Client: The surface my binder covers is a stretch of helices, strands and loops on a bacterial nucleotidyltransferase family protein.

The target is: MEYRLKEILENSENIKKILNRALSLQMPNWYLGAGCIAQTVWNSLHNFDSDTGINDFDLVYYDAEDISYESEDIYIRKSKELFKDISIPVEIRNQARVHLWYEKHFGLPIKQYKSVEEAIASWPTTSTTIGVKYNNNGEFVVCAPNGLNDLFEMIVRPNKVQITKEIYEGKVERWVKIWPKLKIISWEKEEI

The starting minibinder is: QFTEYDRRMYDRLRRLAEAAKKRGDPEAPAFLEAVDEFEKKGISYDELRRQLGELANIYSQEI

Structure prediction before any mutation:
């Protein structure tokens, strides 16, 4: 399934640009991740244009040695210039900072993630717990702690590690309007 | 120029800061007032980020 994912993502002009250019930012421990990966695959499986319904591209990195907003903002400013030919915003986030703002937004304290992979594993659904990159050797790398089967089966399943029912249902409500083939698992039916 | 991206980011800032205000965040009320004033003046999201600094960074974070 990783080869199939690579082929689908490489057919997206914007994803291809982001993956090839992101190395120049020199972000430690980075991935392109979350919604845009799943949505690009769902677009392919629906025969839609690759950018259908995509509101942003999430580039994440992990730097616990500098969790300042100023350090993150340097990458944000560089990315605006680097991706100025991409009309859909590319958003940069240091996953080592999430605990500083998570409670403010969601009412629940969390501990600092220990890695970018731990952050990816916390994301709202089993189909969006995915990060991809090209490494420094040009190799395609996938982080998918819940695998890729739910993604390619178009199953949307809650990942109850860190999120609430309200967060999950908010995402699902938007997604079903765009991607009608999605098979939604209700919050109550997910046993974990 | 005030773009569709600017509008989406202002809507996000407002939504997230309103939720924080409901939870008792003491910084959220003044931030919301600033967002409203900046939007009325047509200030771009990038310029808002430069002026409001870390709070703009915090209230723009979404999962």
């Amino acid at each position: 399934m990783e080869y199939r994912l690579k082929e689908i993502l490489e057919n997206s002009e914007n994803i291809k640009k982001i993956l090839n250019r992101a190395l120049s930012l020199q972000m430690p421990n980075w991935y392109l991740g979350a919604g845009c990966i799943a949505q690009t695959v769902w677009n392919s499986l629906h025969n839609f244009d690759s950018d259908t319904g995509i509101n942003d591209f999430d580039l994440v990195y992990y730097d616990a040695e500098d969790i300042s907003y100023e350090s993150e903002d340097i990458y944000i400013r560089k990315s605006k210039e680097l991706f100025k030919d991409i009309s859909i915003p590319v958003e940069i986030r240091n996953q080592a900072r999430v605990h500083l703002w998570y409670e403010k937004h969601f009412g629940l304290p969390i501990k600092q993630y220990k890695s970018v992979e731990e952050a990816i594993a916390s994301w709202p659904t089993t189909s969006t717990t995915i990060g991809v990159k090209y490494n420094n050797n040009g190799e395609f790398v996938v982080c998918a702690p819940n695998g890729l089967n739910d993604l390619f089966e178009m199953i949307v399943r809650p990942n109850k590690v860190q999120i609430t029912k309200e967060i999950y249902e908010g995402k699902v409500e938007r997604w079903v309007k765009i991607w009608p083939k999605l098979k939604i698992i209700s919050w109550e039916k997910e046993e974990i | 120029q005030f773009t569709e991206y600017d509008r989406r980011m202002y809507d996000r800032l407002r939504r997230l800061a309103e939720a924080a205000k409901k939870r008792g965040d003491p910084e959220a009320p003044a931030f919301l007032e600033a967002v409203d004033e900046f939007e009325k003046k047509g200030i771009s999201y990038d310029e808002l980020r430069r002026q409001l600094g870390e709070l703009a960074n915090i209230y723009s974070q979404e999962i």

Consultant: Every structure and verdict here comes from computation rather than measurement. Each candidate makes swaps in the best binder so far, the incumbent, and is compared with it.

Client: Binder E27 forms a salt bridge with target K104. My claim is that E27P binds better. Agree or disagree?

Consultant: Disagree; it is predicted to bind worse. No reliable pose emerges. Proline removes the charge and may also distort the binder's helix 2.

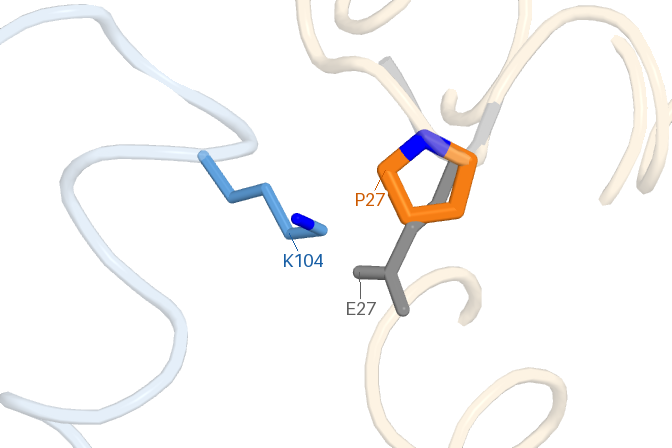
E27P overlaid on the earlier pose near target K104, with the old side chain gray, the new orange and target residues blue. Each close-up shows one of several predicted models, with close polar atoms joined by dashes; the text counts only contacts that most of the models share.

Client: How do R8I and S60Q change affinity? R8 hydrogen-bonds to the backbone of target N55, while S60 grazes target R93.

Consultant: They probably lower it, by prediction. The pose is uncertain. Isoleucine's side chain cannot make that hydrogen bond, but either swap could be responsible.

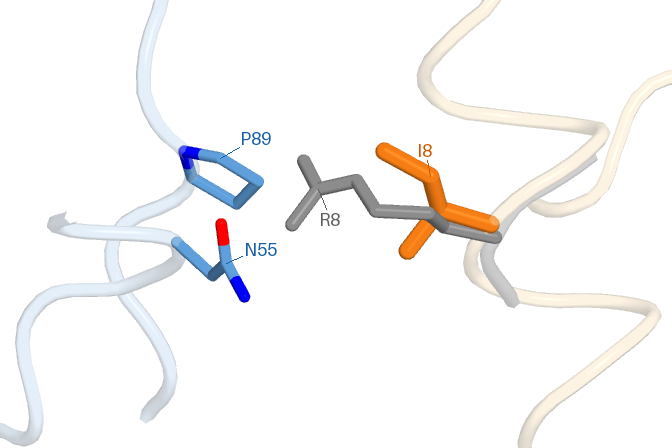
R8I overlaid on the earlier pose, near target N55 and P89.

Client: Is binding impaired by R23A with I63L? R23 hydrogen-bonds to the target backbone at K104 and H105 and rests against H105, F106 and G107. I63 meets target Y102, F106 and P124, and its backbone bonds to K171.

Consultant: Yes, impaired in the model, with no dependable placement. Alanine lacks arginine's reach, and leucine changes the terminal shape; their effects can't be separated.

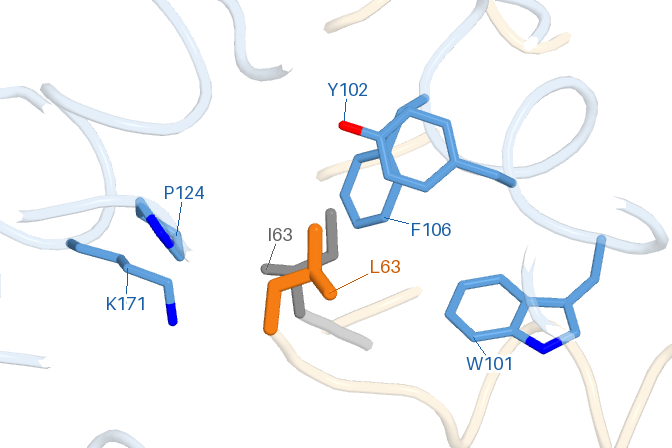
I63L among target Y102, F106, P124 and K171.

Client: L16 touches target H105, and E27 still pairs with target K104. I say L16F with E27Q beats the incumbent. Agreed?

Consultant: Agreed, predicted binding improves, and both swaps carry forward. F16 reaches target H105 and F106, while Q27 has no lasting partner and some packing on target K104 and H105 disappears elsewhere. Added aromatic contact plausibly outweighs those losses, though neither swap is tested alone.

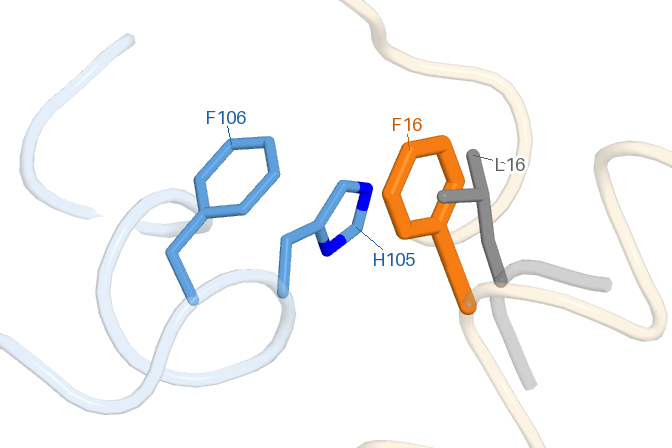
L16F beside target H105 and F106.

Client: Y5 lies against target P89. What does Y5M do to affinity?

Consultant: It is expected to lower it. Methionine still touches P89, but despite gains elsewhere, binder R8 and F16 lose their packing on target N55 and F106 respectively. Tyrosine's flat ring may position helix 1 better.

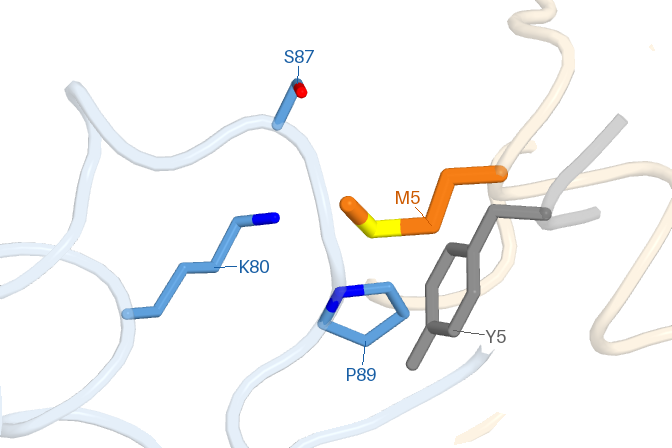
Y5M near target K80, S87 and P89.

Client: R49, in helix 3, forms a salt bridge with target D73. Does R49G impair binding?

Consultant: Yes, severely, in the prediction. Glycine holds no steady contact, and hydrogen bonds to target R93 and R97 vanish too. Losing the charge pair and loosening the helix could both contribute.

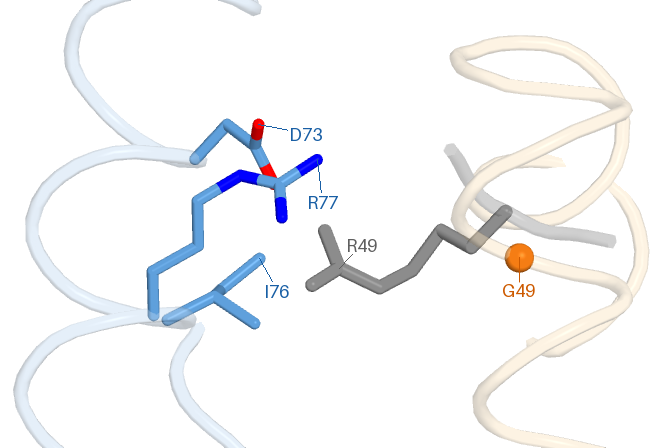
R49G opposite target D73, I76 and R77.

Client: N57, in helix 4, leans on target Y69 and hydrogen-bonds to E72 and R97. Would you agree that N57H binds better?

Consultant: No, it is modelled as worse. Histidine keeps the Y69 and E72 contacts but loses the R97 bond. Asparagine's amide, able to donate and accept hydrogen bonds, seems better shaped to link those opposite charges.

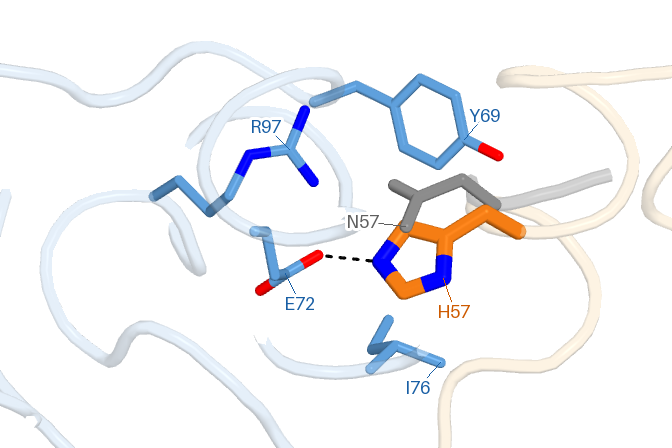
N57H with target Y69, E72 and R97.

Client: R50, in helix 3, has no stable target partner. How does R50E affect affinity?

Consultant: It probably raises it, the predictions say, so this becomes the incumbent. E50 forms a salt bridge with target R77. Reversing the charge apparently puts an idle position to use.

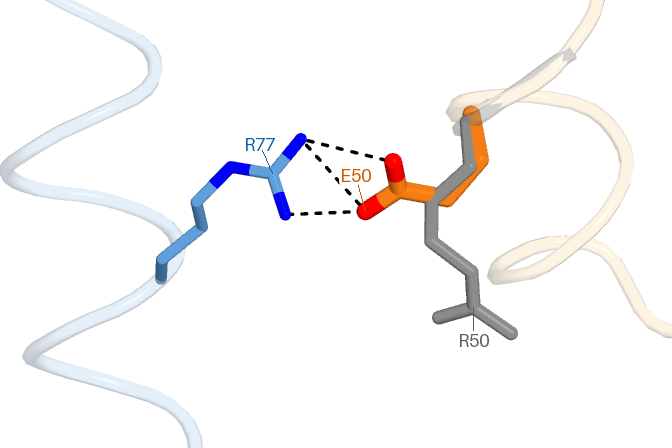
R50E facing target R77.

Client: A20 only brushes target K104, and E37 makes no regular contact. Do A20S and E37R hurt binding?

Consultant: Not at all; computed binding is enhanced, and both stay. Serine's hydroxyl bonds from helix 1 to the K104 backbone, while R37 in helix 2 remains unengaged. That bond is the likelier explanation, though a charge effect from R37 remains possible.

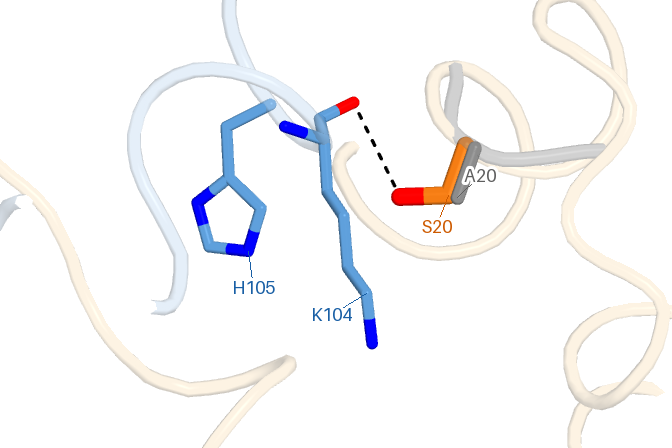
A20S beside target K104 and H105.

Client: R12 forms salt bridges with target D56 and E91, near the like-charged R93. Binder E62 bonds to R93 through its backbone. Suppose I claim R12K with E62Q binds better?

Consultant: I disagree; it is predicted to be far worse. Q62 retains the backbone bond, but K12 loses both bridges while staying near R93. Arginine's broad, forked tip may be needed to span the two acids, although the paired swap prevents firm blame.

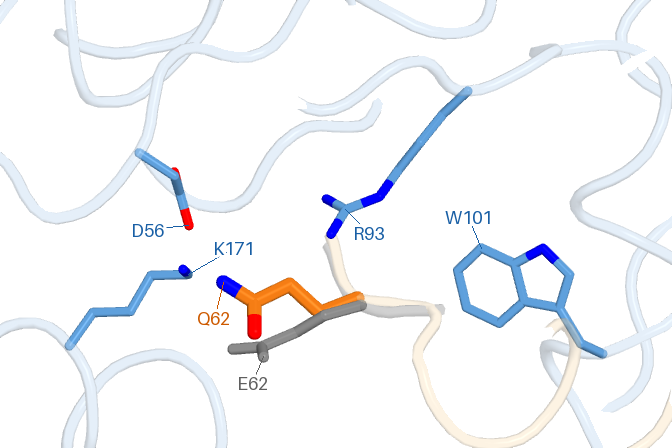
E62Q near target D56, R93, W101 and K171.

Client: Q61, in the binder's tail, hydrogen-bonds to target E72, touches W101 and bonds through its backbone to H105. How does Q61W change affinity?

Consultant: Predicted affinity falls sharply. Tryptophan contacts target R93, W101, H105 and F106 and keeps the backbone bond, but loses E72. Binder F16 also loses target F106, and binder N57 loses target R97, suggesting the bulky ring displaces useful interactions.

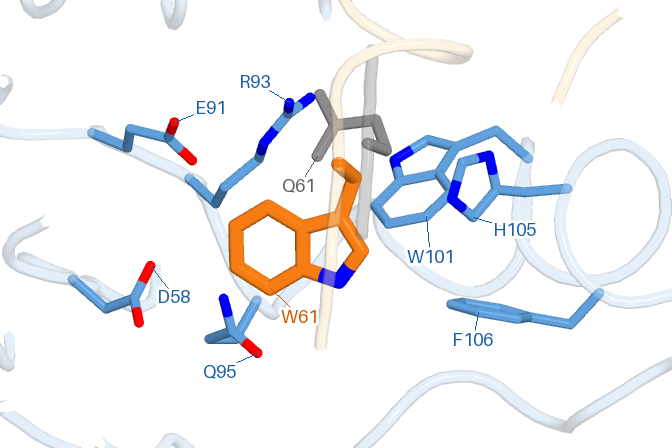
Q61W among target R93, W101, H105 and F106.

Client: R8 both rests on target N55 and bonds to its backbone. Is binding impaired by R8Q?

Consultant: Yes, greatly, according to the model. Glutamine scarcely reaches N55, and binder S20 loses its bond to target K104. Arginine's length and hydrogen-bond donors probably matter here, which also fits the R8I candidate.

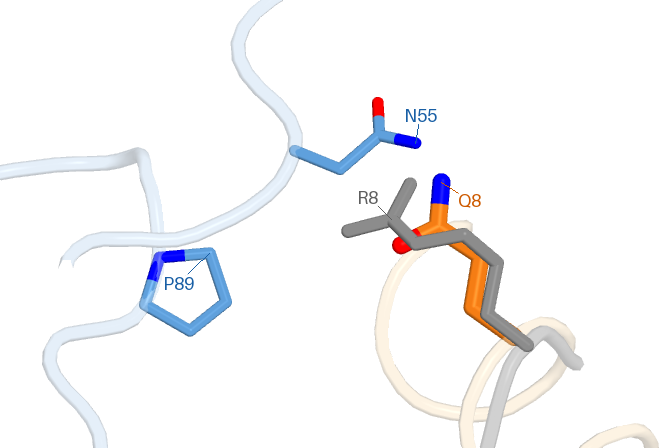
R8Q near target N55 and P89.

Client: F16 sits against target H105 and F106, and S20 bonds to target K104's backbone. F16L with S20A beats the incumbent: agree or disagree?

Consultant: Disagree; expected binding is much worse. Leucine keeps only H105, and alanine cannot make the hydroxyl's bond. Restoring these starting residues supports the value of F16 and S20 together, without ranking them.

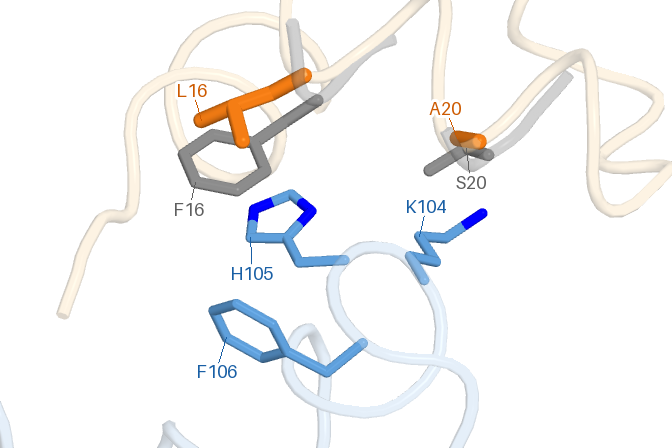
F16L and S20A with target K104, H105 and F106.

Client: A19 skims target K104 and H105, while binder E54 lies against target Y69. What happens to affinity with A19Q and E54I?

Consultant: It drops steeply in the prediction. There is no trustworthy pose, so contacts can't explain why. Glutamine might crowd a tight spot, or isoleucine might suit the polar surroundings of Y69 poorly.

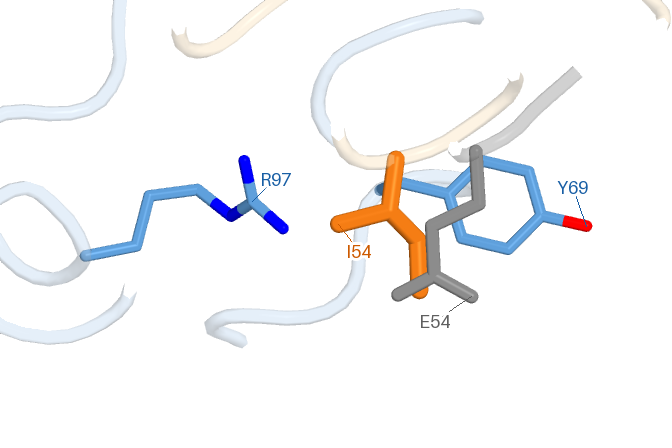
E54I beside target Y69 and R97.

Client: Q27 has no consistent contact, and R49 pairs with target D73 near the positive K80. Do Q27Y and R49A weaken binding?

Consultant: Yes, predicted binding is far weaker, and the pose is unresolved. As with R49G, the charge that pairs with D73 is gone. Since alanine favors helices, that points toward the bridge itself, though Q27Y may contribute.

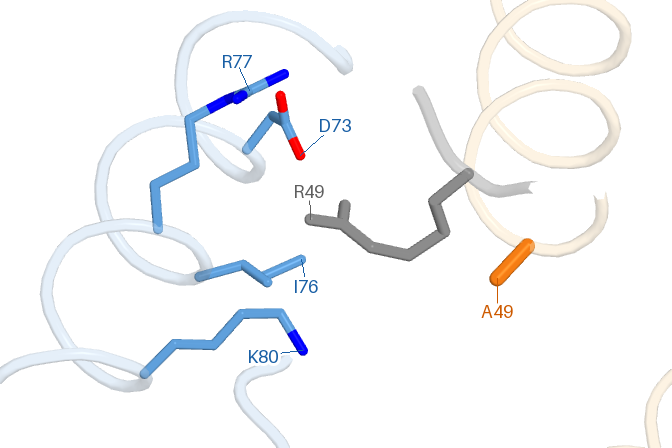
R49A overlaid on the earlier pose, near target D73, R77 and K80.

Client: Which design comes out best overall?

Consultant: The one carrying L16F, A20S, E27Q, E37R and R50E. It is predicted to bind far better than the start, with a confidently modelled interface.

Its sequence is: QFTEYDRRMYDRLRRFAEASKKRGDPQAPAFLEAVDRFEKKGISYDELREQLGELANIYSQEI

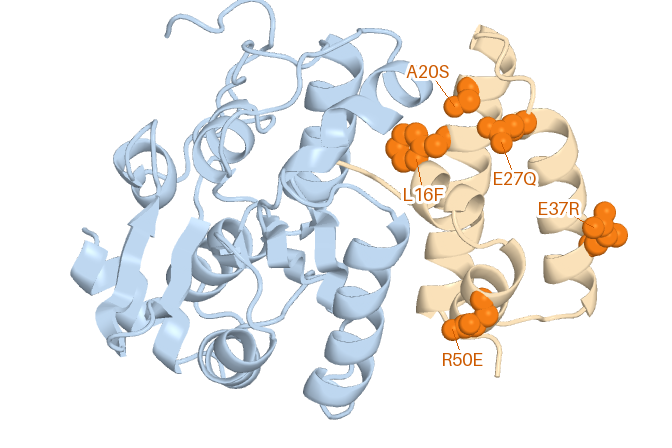
The final complex, with the target pale blue, the binder pale orange and side chains that differ from the start as orange spheres.

Client: So what does this target want from a binder?

Consultant: Along helix 1, the predictions favor tyrosine at 5 against target P89, arginine at 8 for target N55, and arginine at 12 for target D56 and E91. Further along, they favor an aromatic ring at 16 against target H105 and F106, with serine at 20 and arginine at 23 bonding to the nearby target backbone. Support for 12, 16, 20 and 23 comes from paired swaps.

Helix 3 does best with complementary charges: positive at 49 for target D73 and negative at 50 for target R77. Amides at binder positions 57 and 61 suit target E72, while binder I63 tucks against target W101, Y102, F106 and I167.

The predictions discourage shortening the interface arginines, putting proline or glycine into helices, and replacing those amides with rings. Extra packing appears to be a poor trade when it disrupts the surrounding hydrogen bonds.